# Designing a nanobody against a Leptospira DUF167 protein

The target is a DUF167 domain-containing protein from Leptospira, possibly a single domain of it: MILSIHAKPNSKKPGIEKLTETEWVVRIKSLPVEGKANEELIQRIADELGTSPSKVQILQGGTGKKKKILIDI

The starting nanobody is: QVQLQESGGGLVQAGGSLRLSCAASGSISDSDLMGWYRQAPGKQREFVAISVKGKNYYAGSVKGRFTISRDNAKNTVYLQMNSLEPEDTAVYYCNVFKDEVDYWGQGTQVTVSA

Folding the sequences together gives this model.
Amino acid sequence: MILSIHAKPNSKKPGIEKLTETEWVVRIKSLPVEGKANEELIQRIADELGTSPSKVQILQGGTGKKKKILIDI
Amino acid sequence: QVQLQESGGGLVQAGGSLRLSCAASGSISDSDLMGWYRQAPGKQREFVAISVKGKNYYAGSVKGRFTISRDNAKNTVYLQMNSLEPEDTAVYYCNVFKDEVDYWGQGTQVTVSA
């Protein structure tokens, strides 16, 4: 499964909004968790889908916040 | 900035093979995603195969039967489809994801008869 993710960091209301089954907006907590933003993103997606973080892979993110993510399930 | 042209679709009997091609205009690097999606009538568009950074990824339903390949010199991605089944009947779309933008081809029909 491929997800199109729009990540919104430094959010006071972390969570997931599913625009479609494969297009999500994911709000993650704080940027001061330096170097951990992608780890938080992966963990939140894995939790939502009921799978392990090892099954969640970021394929392409460019320079912005839009990412393509592979779910190996 | 990216225009996509698919070719190679058609009608084939079950067990047969087809090869799809998609040529991209513009500048496509190895780190840009190129791939194939498909949409059957009444279903959502689904991932088939993706190539990025020299690695290939497949949907479970097509593993072992379909092979994606990529010719970066020609900005072209291919889908070799073997052991076709009626359930593979769909419109197949070429996709490029570059600079946070999805680009789509117009689609090519693949019909697999029993």

Numbering runs sequentially along each chain, without an antibody scheme. All structures and outcomes here are predictions, untested by experiment.

In the binder's CDR1, the S31 backbone hydrogen-bonds to target Q60, and L33 rests against target K68. Framework F47 and CDR2 I50 meet target I2, while CDR2 Y57 covers target L59 and L70 and hydrogen-bonds to target Q57. In CDR3, F97 lies against target Q60 and K68, E100 touches target K66, and D102 forms a salt bridge with target K68.

Each candidate mutates the parent sequence, meaning the best binder so far.

## Candidate 1

Problem: How do the hydrophobic mutations S31F and E100L fare?

Solution: The candidate underperforms in silico, with no reliable pose. Leucine removes a negative charge beside target K66, and phenylalanine adds bulk near target Q60. Either could be responsible.

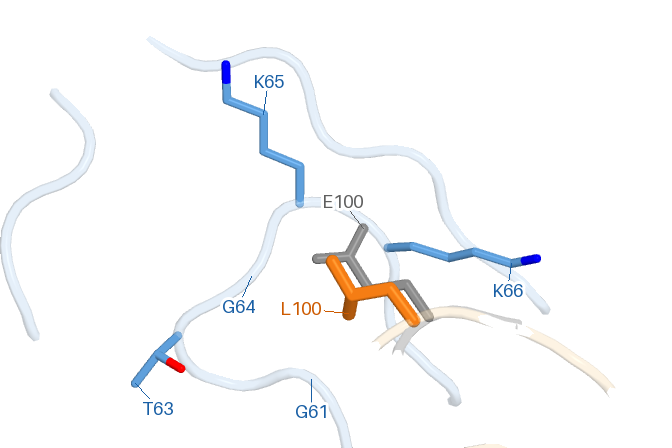
E100L near target K65 and K66, with the old side chain gray, the new one orange and target residues blue. The close-ups each come from a single predicted structure, whose polar contacts are dashed; the text follows the consensus of the predictions, so the two can differ.

## Candidate 2

Problem: What follows from S31R, L33Q and Y57W?

Solution: Affinity is expected to fall sharply, and the binder's placement becomes uncertain. Arginine brings positive charge toward a lysine-rich site, glutamine puts a polar group against target K68, and tryptophan may crowd target L59 and L70.

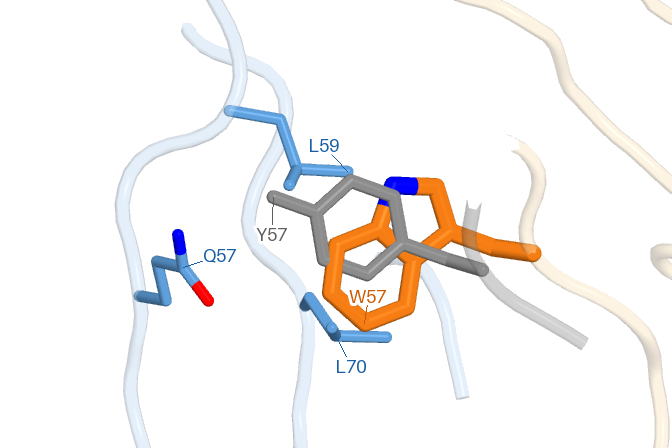
Y57W beside target Q57, L59 and L70.

## Candidate 3

Problem: What does Y57H, a smaller ring in CDR2, do?

Solution: It ranks about level in the prediction and is not kept. Histidine still covers target L59 and L70 but loses the hydrogen bond to target Q57, suggesting that this bond is dispensable.

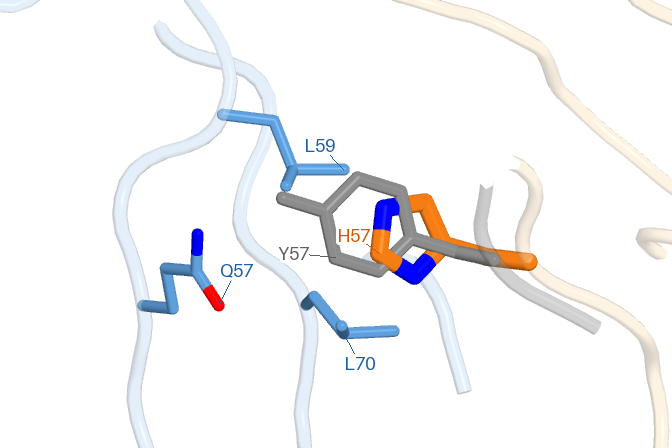
Y57H with target Q57, L59 and L70.

## Candidate 4

Problem: How do L33Q, I50V and Y57V compare with the parent sequence?

Solution: They come out far behind in the prediction, without a dependable pose. The valines may be too short to cover target I2, L59 and L70, though glutamine near target K68 could also contribute.

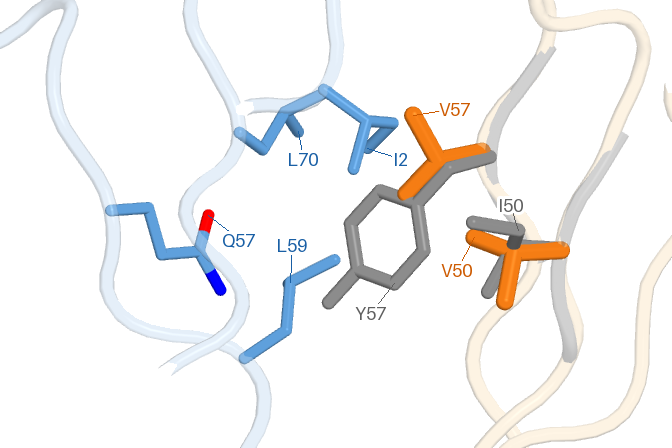
Y57V and I50V overlaid on the earlier pose, near target I2, L59 and L70.

## Candidate 5

Problem: What happens with F97D and E100D in CDR3?

Solution: The candidate underperforms heavily in silico and has no clear placement. Aspartate complements lysine in charge, but probably cannot replace the broad ring that lay against target Q60 and K68.

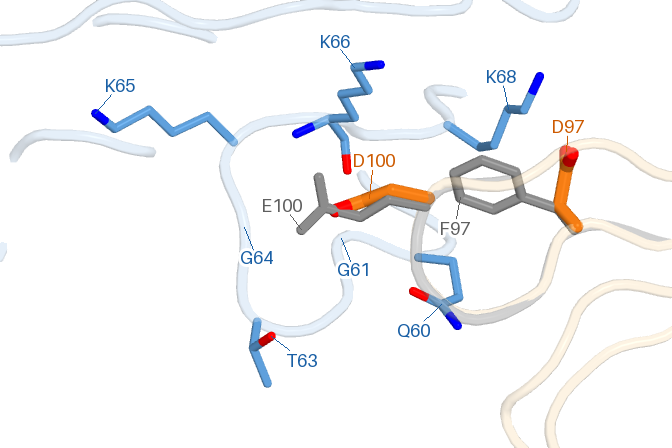
F97D and E100D on the earlier pose, near target Q60, K66 and K68.

## Candidate 6

Problem: What about F97E, E100D and D102Q?

Solution: These are expected to reduce affinity greatly, and no trustworthy complex emerges. They remove both the ring and the salt-bridge partner that met target K68, a plausible cause.

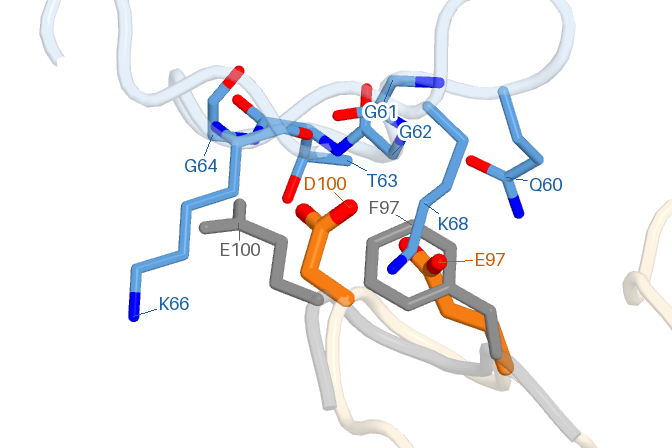
F97E and E100D on the earlier pose, beside target Q60, K66 and K68.

## Candidate 7

Problem: How does S31N in CDR1 fare?

Solution: Predicted affinity is essentially unchanged, so the parent sequence stays. The hydrogen bond to target Q60 survives, presumably because it uses the binder's backbone.

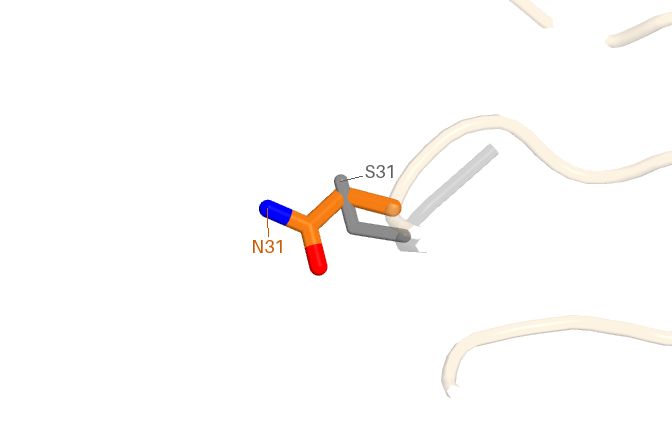
S31N, with no target residue close enough to draw.

## Candidate 8

Problem: What does F97N do alone?

Solution: It falls far behind in the prediction. Replacing the ring against target Q60 and K68 with a small amide is enough to leave the pose unresolved, which suggests that binder position 97 is an anchor.

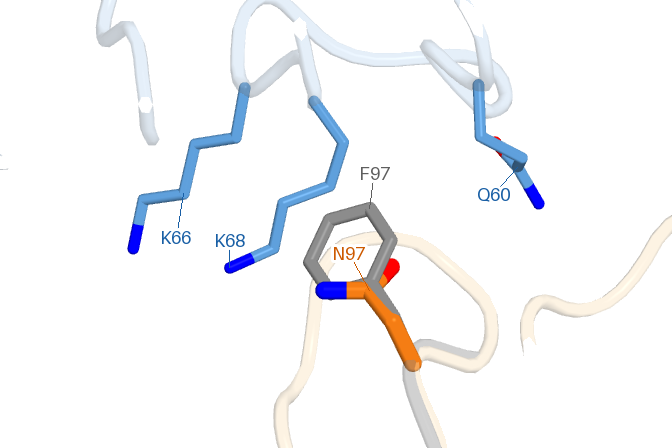
F97N on the earlier pose, with target Q60, K66 and K68.

## Candidate 9

Problem: What is the effect of E100Q with D102H?

Solution: The pair strongly underperforms in silico, with no convincing pose. Negative charge disappears beside target K66 and K68, so lost electrostatic attraction is a likely reason, although neither mutation is isolated.

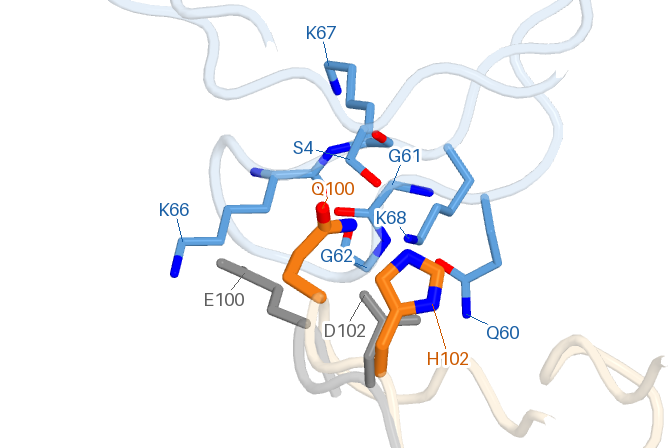
E100Q and D102H on the earlier pose, near target K66, K67 and K68.

## Candidate 10

Problem: How do S31L, F97W and D99L fare together?

Solution: They outperform in silico, and this candidate becomes the parent sequence. Tryptophan keeps the contacts with target Q60 and K68 and also reaches K66 and K67. Binder L31 retains the backbone bond, while position 99 makes no lasting contact before or after. A larger ring against the lysines' hydrocarbon stems is a plausible explanation, but the gain belongs to the set.

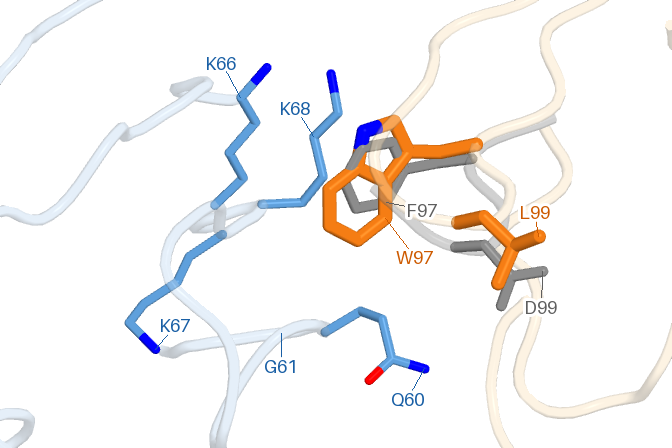
F97W and D99L with target Q60, K66, K67 and K68.

## Candidate 11

Problem: What follows from L31V, E100N and D102A?

Solution: A large drop in affinity is expected, and the placement is unreliable. Alanine cannot form the salt bridge to target K68, and asparagine removes the charge near target K66. Binder W97 apparently cannot compensate.

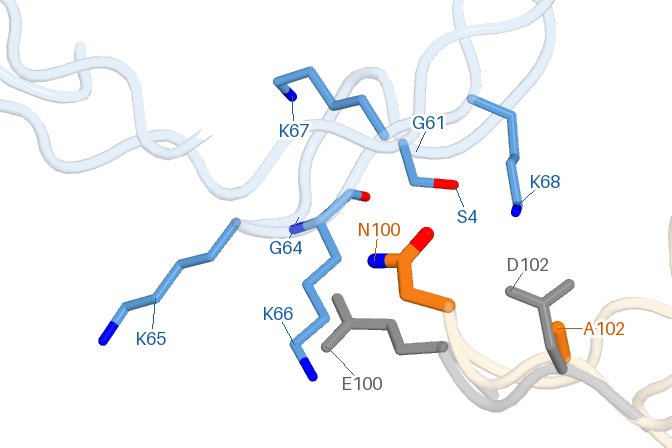
E100N and D102A on the earlier pose, beside target K66 and K68.

## Candidate 12

Problem: What does W97S do?

Solution: It comes out far behind in the prediction, lacking a credible pose. Serine is probably too small to span target Q60 and K66 through K68 as tryptophan does.

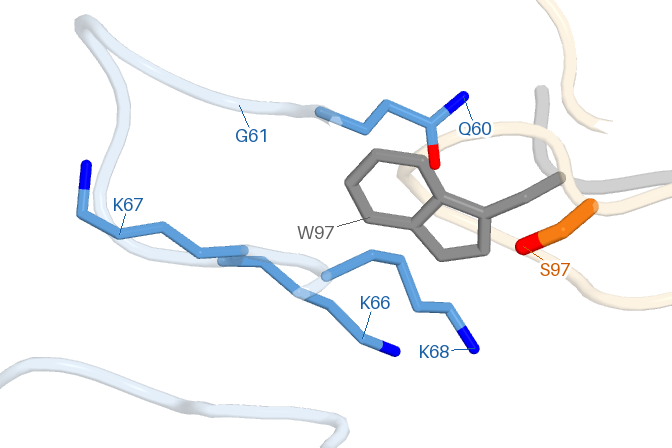
W97S near target Q60, K66, K67 and K68.

## Candidate 13

Problem: How does V52A in CDR2 fare?

Solution: It underperforms in silico. Valine only grazes target L59 and Q60, and alanine makes no persistent contact. New contacts, from binder L33 to target Q60 and binder Q44 to target E21, do not offset the change. Valine may help fill the interface's edge.

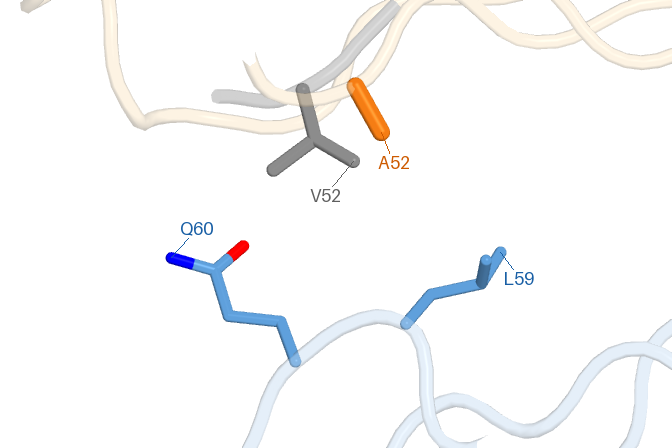
V52A beside target L59 and Q60.

## Candidate 14

Problem: What happens with W97E, E100D and D102K?

Solution: They are expected to reduce affinity steeply, and the pose is left in doubt. The large ring is gone, and lysine at binder position 102 may repel target K68, which aspartate attracted.

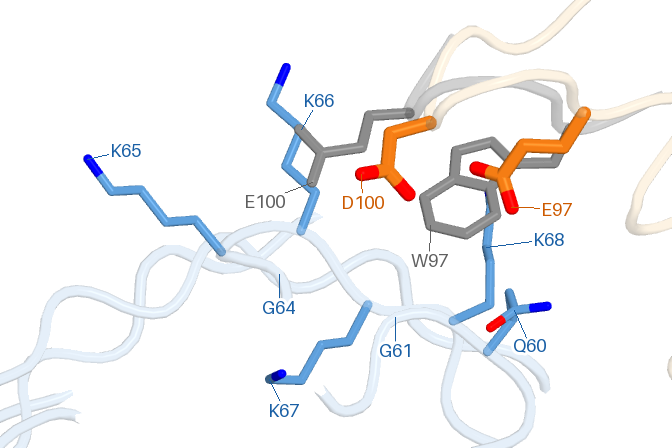
W97E and E100D on the earlier pose, near target Q60 and K65 through K68.

## Candidate 15

Problem: How do Y57Q, W97Q and D102W compare?

Solution: They underperform by a wide margin in silico, with no settled placement. The rings against the target's leucines and lysines are lost along with the salt bridge, and any of these losses could matter.

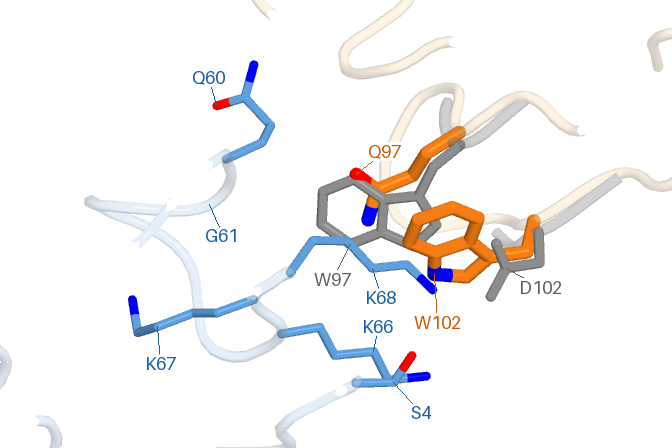
W97Q and D102W on the earlier pose, with target S4, Q60 and K68.

## Candidate 16

Problem: What about W97D, E100D and D102Q?

Solution: The candidate trails far behind in the prediction and yields no reliable complex. An acid at binder position 97 seemingly cannot make up for losing the ring and the salt bridge at target K68.

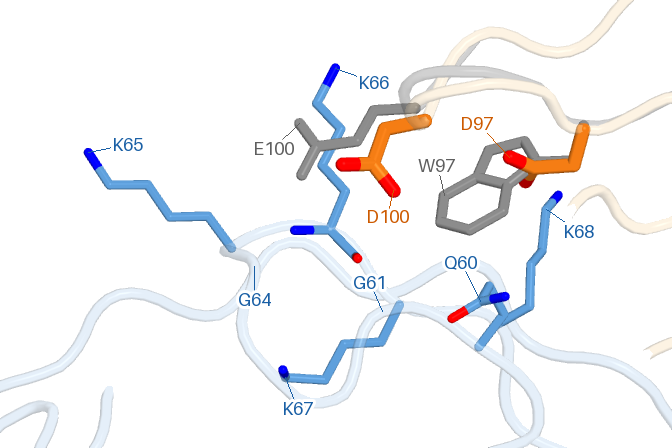
W97D and E100D on the earlier pose, beside target Q60, K66 and K68.

## Candidate 17

Problem: What does E100D do alone?

Solution: It roughly ties in silico and is not adopted. The shorter acid keeps its charge and its contact with target K66, so the earlier losses involving E100D probably arise from the accompanying mutations.

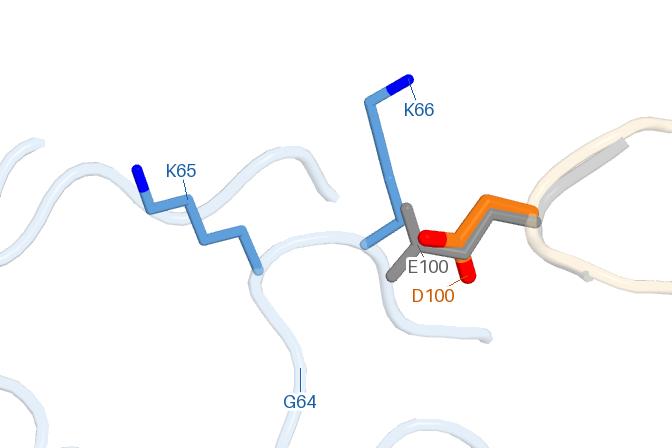
E100D with target G64, K65 and K66.

## Candidate 18

Problem: What is the effect of L33F with Y57H?

Solution: The pair comes out ahead in the prediction and enters the parent sequence. Phenylalanine keeps leucine's contact with target K68 and extends to L59 and G61, while histidine again covers target L59 and L70 without bonding to Q57.

Nearby, binder L31 trades its bond to target Q60 for a backbone-to-backbone bond with G62 and touches T63. Binder K53 meets target Q60 as binder W97 leaves it, and binder I50 loses target I2. Since Y57H was neutral on an earlier parent sequence, L33F is the likelier contributor, perhaps because glycine lets a flat ring approach closely.

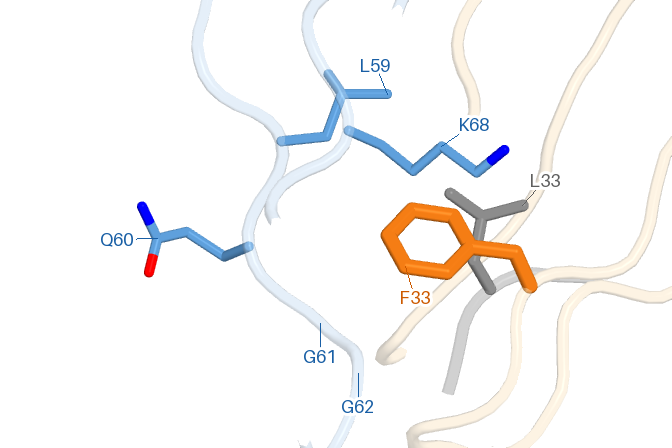
L33F among target L59, G61, G62 and K68.

## Candidate 19

Problem: How does E100D fare on this parent sequence?

Solution: It is expected to enhance affinity and is kept. Here glutamate already touches target G64 and K66 and hydrogen-bonds to the backbone of K65 and K66. Aspartate preserves all this and also rests against target K65.

Binder D32 gains a hydrogen bond to target T63 as binder L31 leaves it, and binder F33 and W97 pick up target G62 and K67, respectively. The shorter acid may draw the target loop closer, an advantage that seems to depend on the preceding mutations.

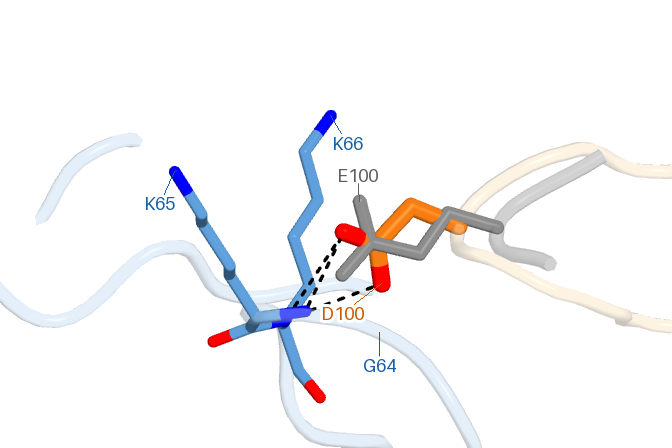
E100D beside target G64, K65 and K66.

## The final design and what the target favors

Candidate 19 is the best overall: QVQLQESGGGLVQAGGSLRLSCAASGSISDLDFMGWYRQAPGKQREFVAISVKGKNHYAGSVKGRFTISRDNAKNTVYLQMNSLEPEDTAVYYCNVWKLDVDYWGQGTQVTVSA

It carries S31L, L33F, Y57H, F97W, D99L and E100D and far outperforms the start in silico, with moderate confidence in the predicted interface. Binder L99 now also touches target T63 and makes a backbone hydrogen bond with it.

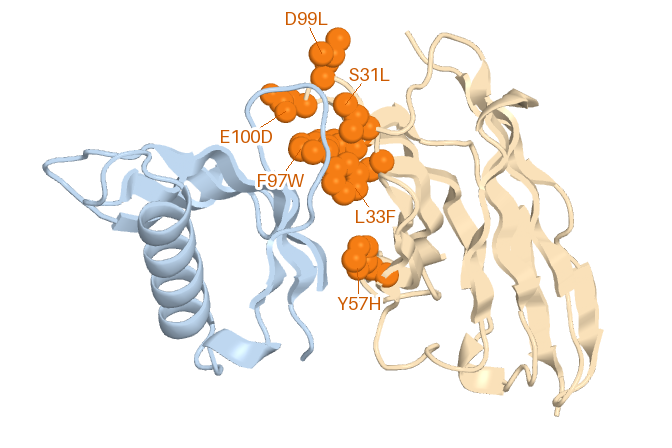
The final complex, with the target pale blue, the binder pale orange and side chains that differ from the start as orange spheres.

The predictions favor a binder that follows the target's stretch from L59 to K68 with rings and well-placed acids. On the binder, that means a large aromatic at 97 against the lysines, phenylalanine at 33 beside the glycines, aspartate at 102 for the salt bridge, and an acid at 100, preferably aspartate in the final setting. Binder F47 and either tyrosine or histidine at 57 cover the target's hydrophobic I2, L59 and L70. Binder position 31 bonds through its backbone and accepts serine, asparagine or leucine.

The predictions disfavor small or polar replacements at binder position 97 and trimming V52 to alanine. Removing binder D102 also looks costly, although it is tested only alongside other mutations. Even on this positively charged surface, they favor keeping aromatic packing over exchanging it for more negative charge.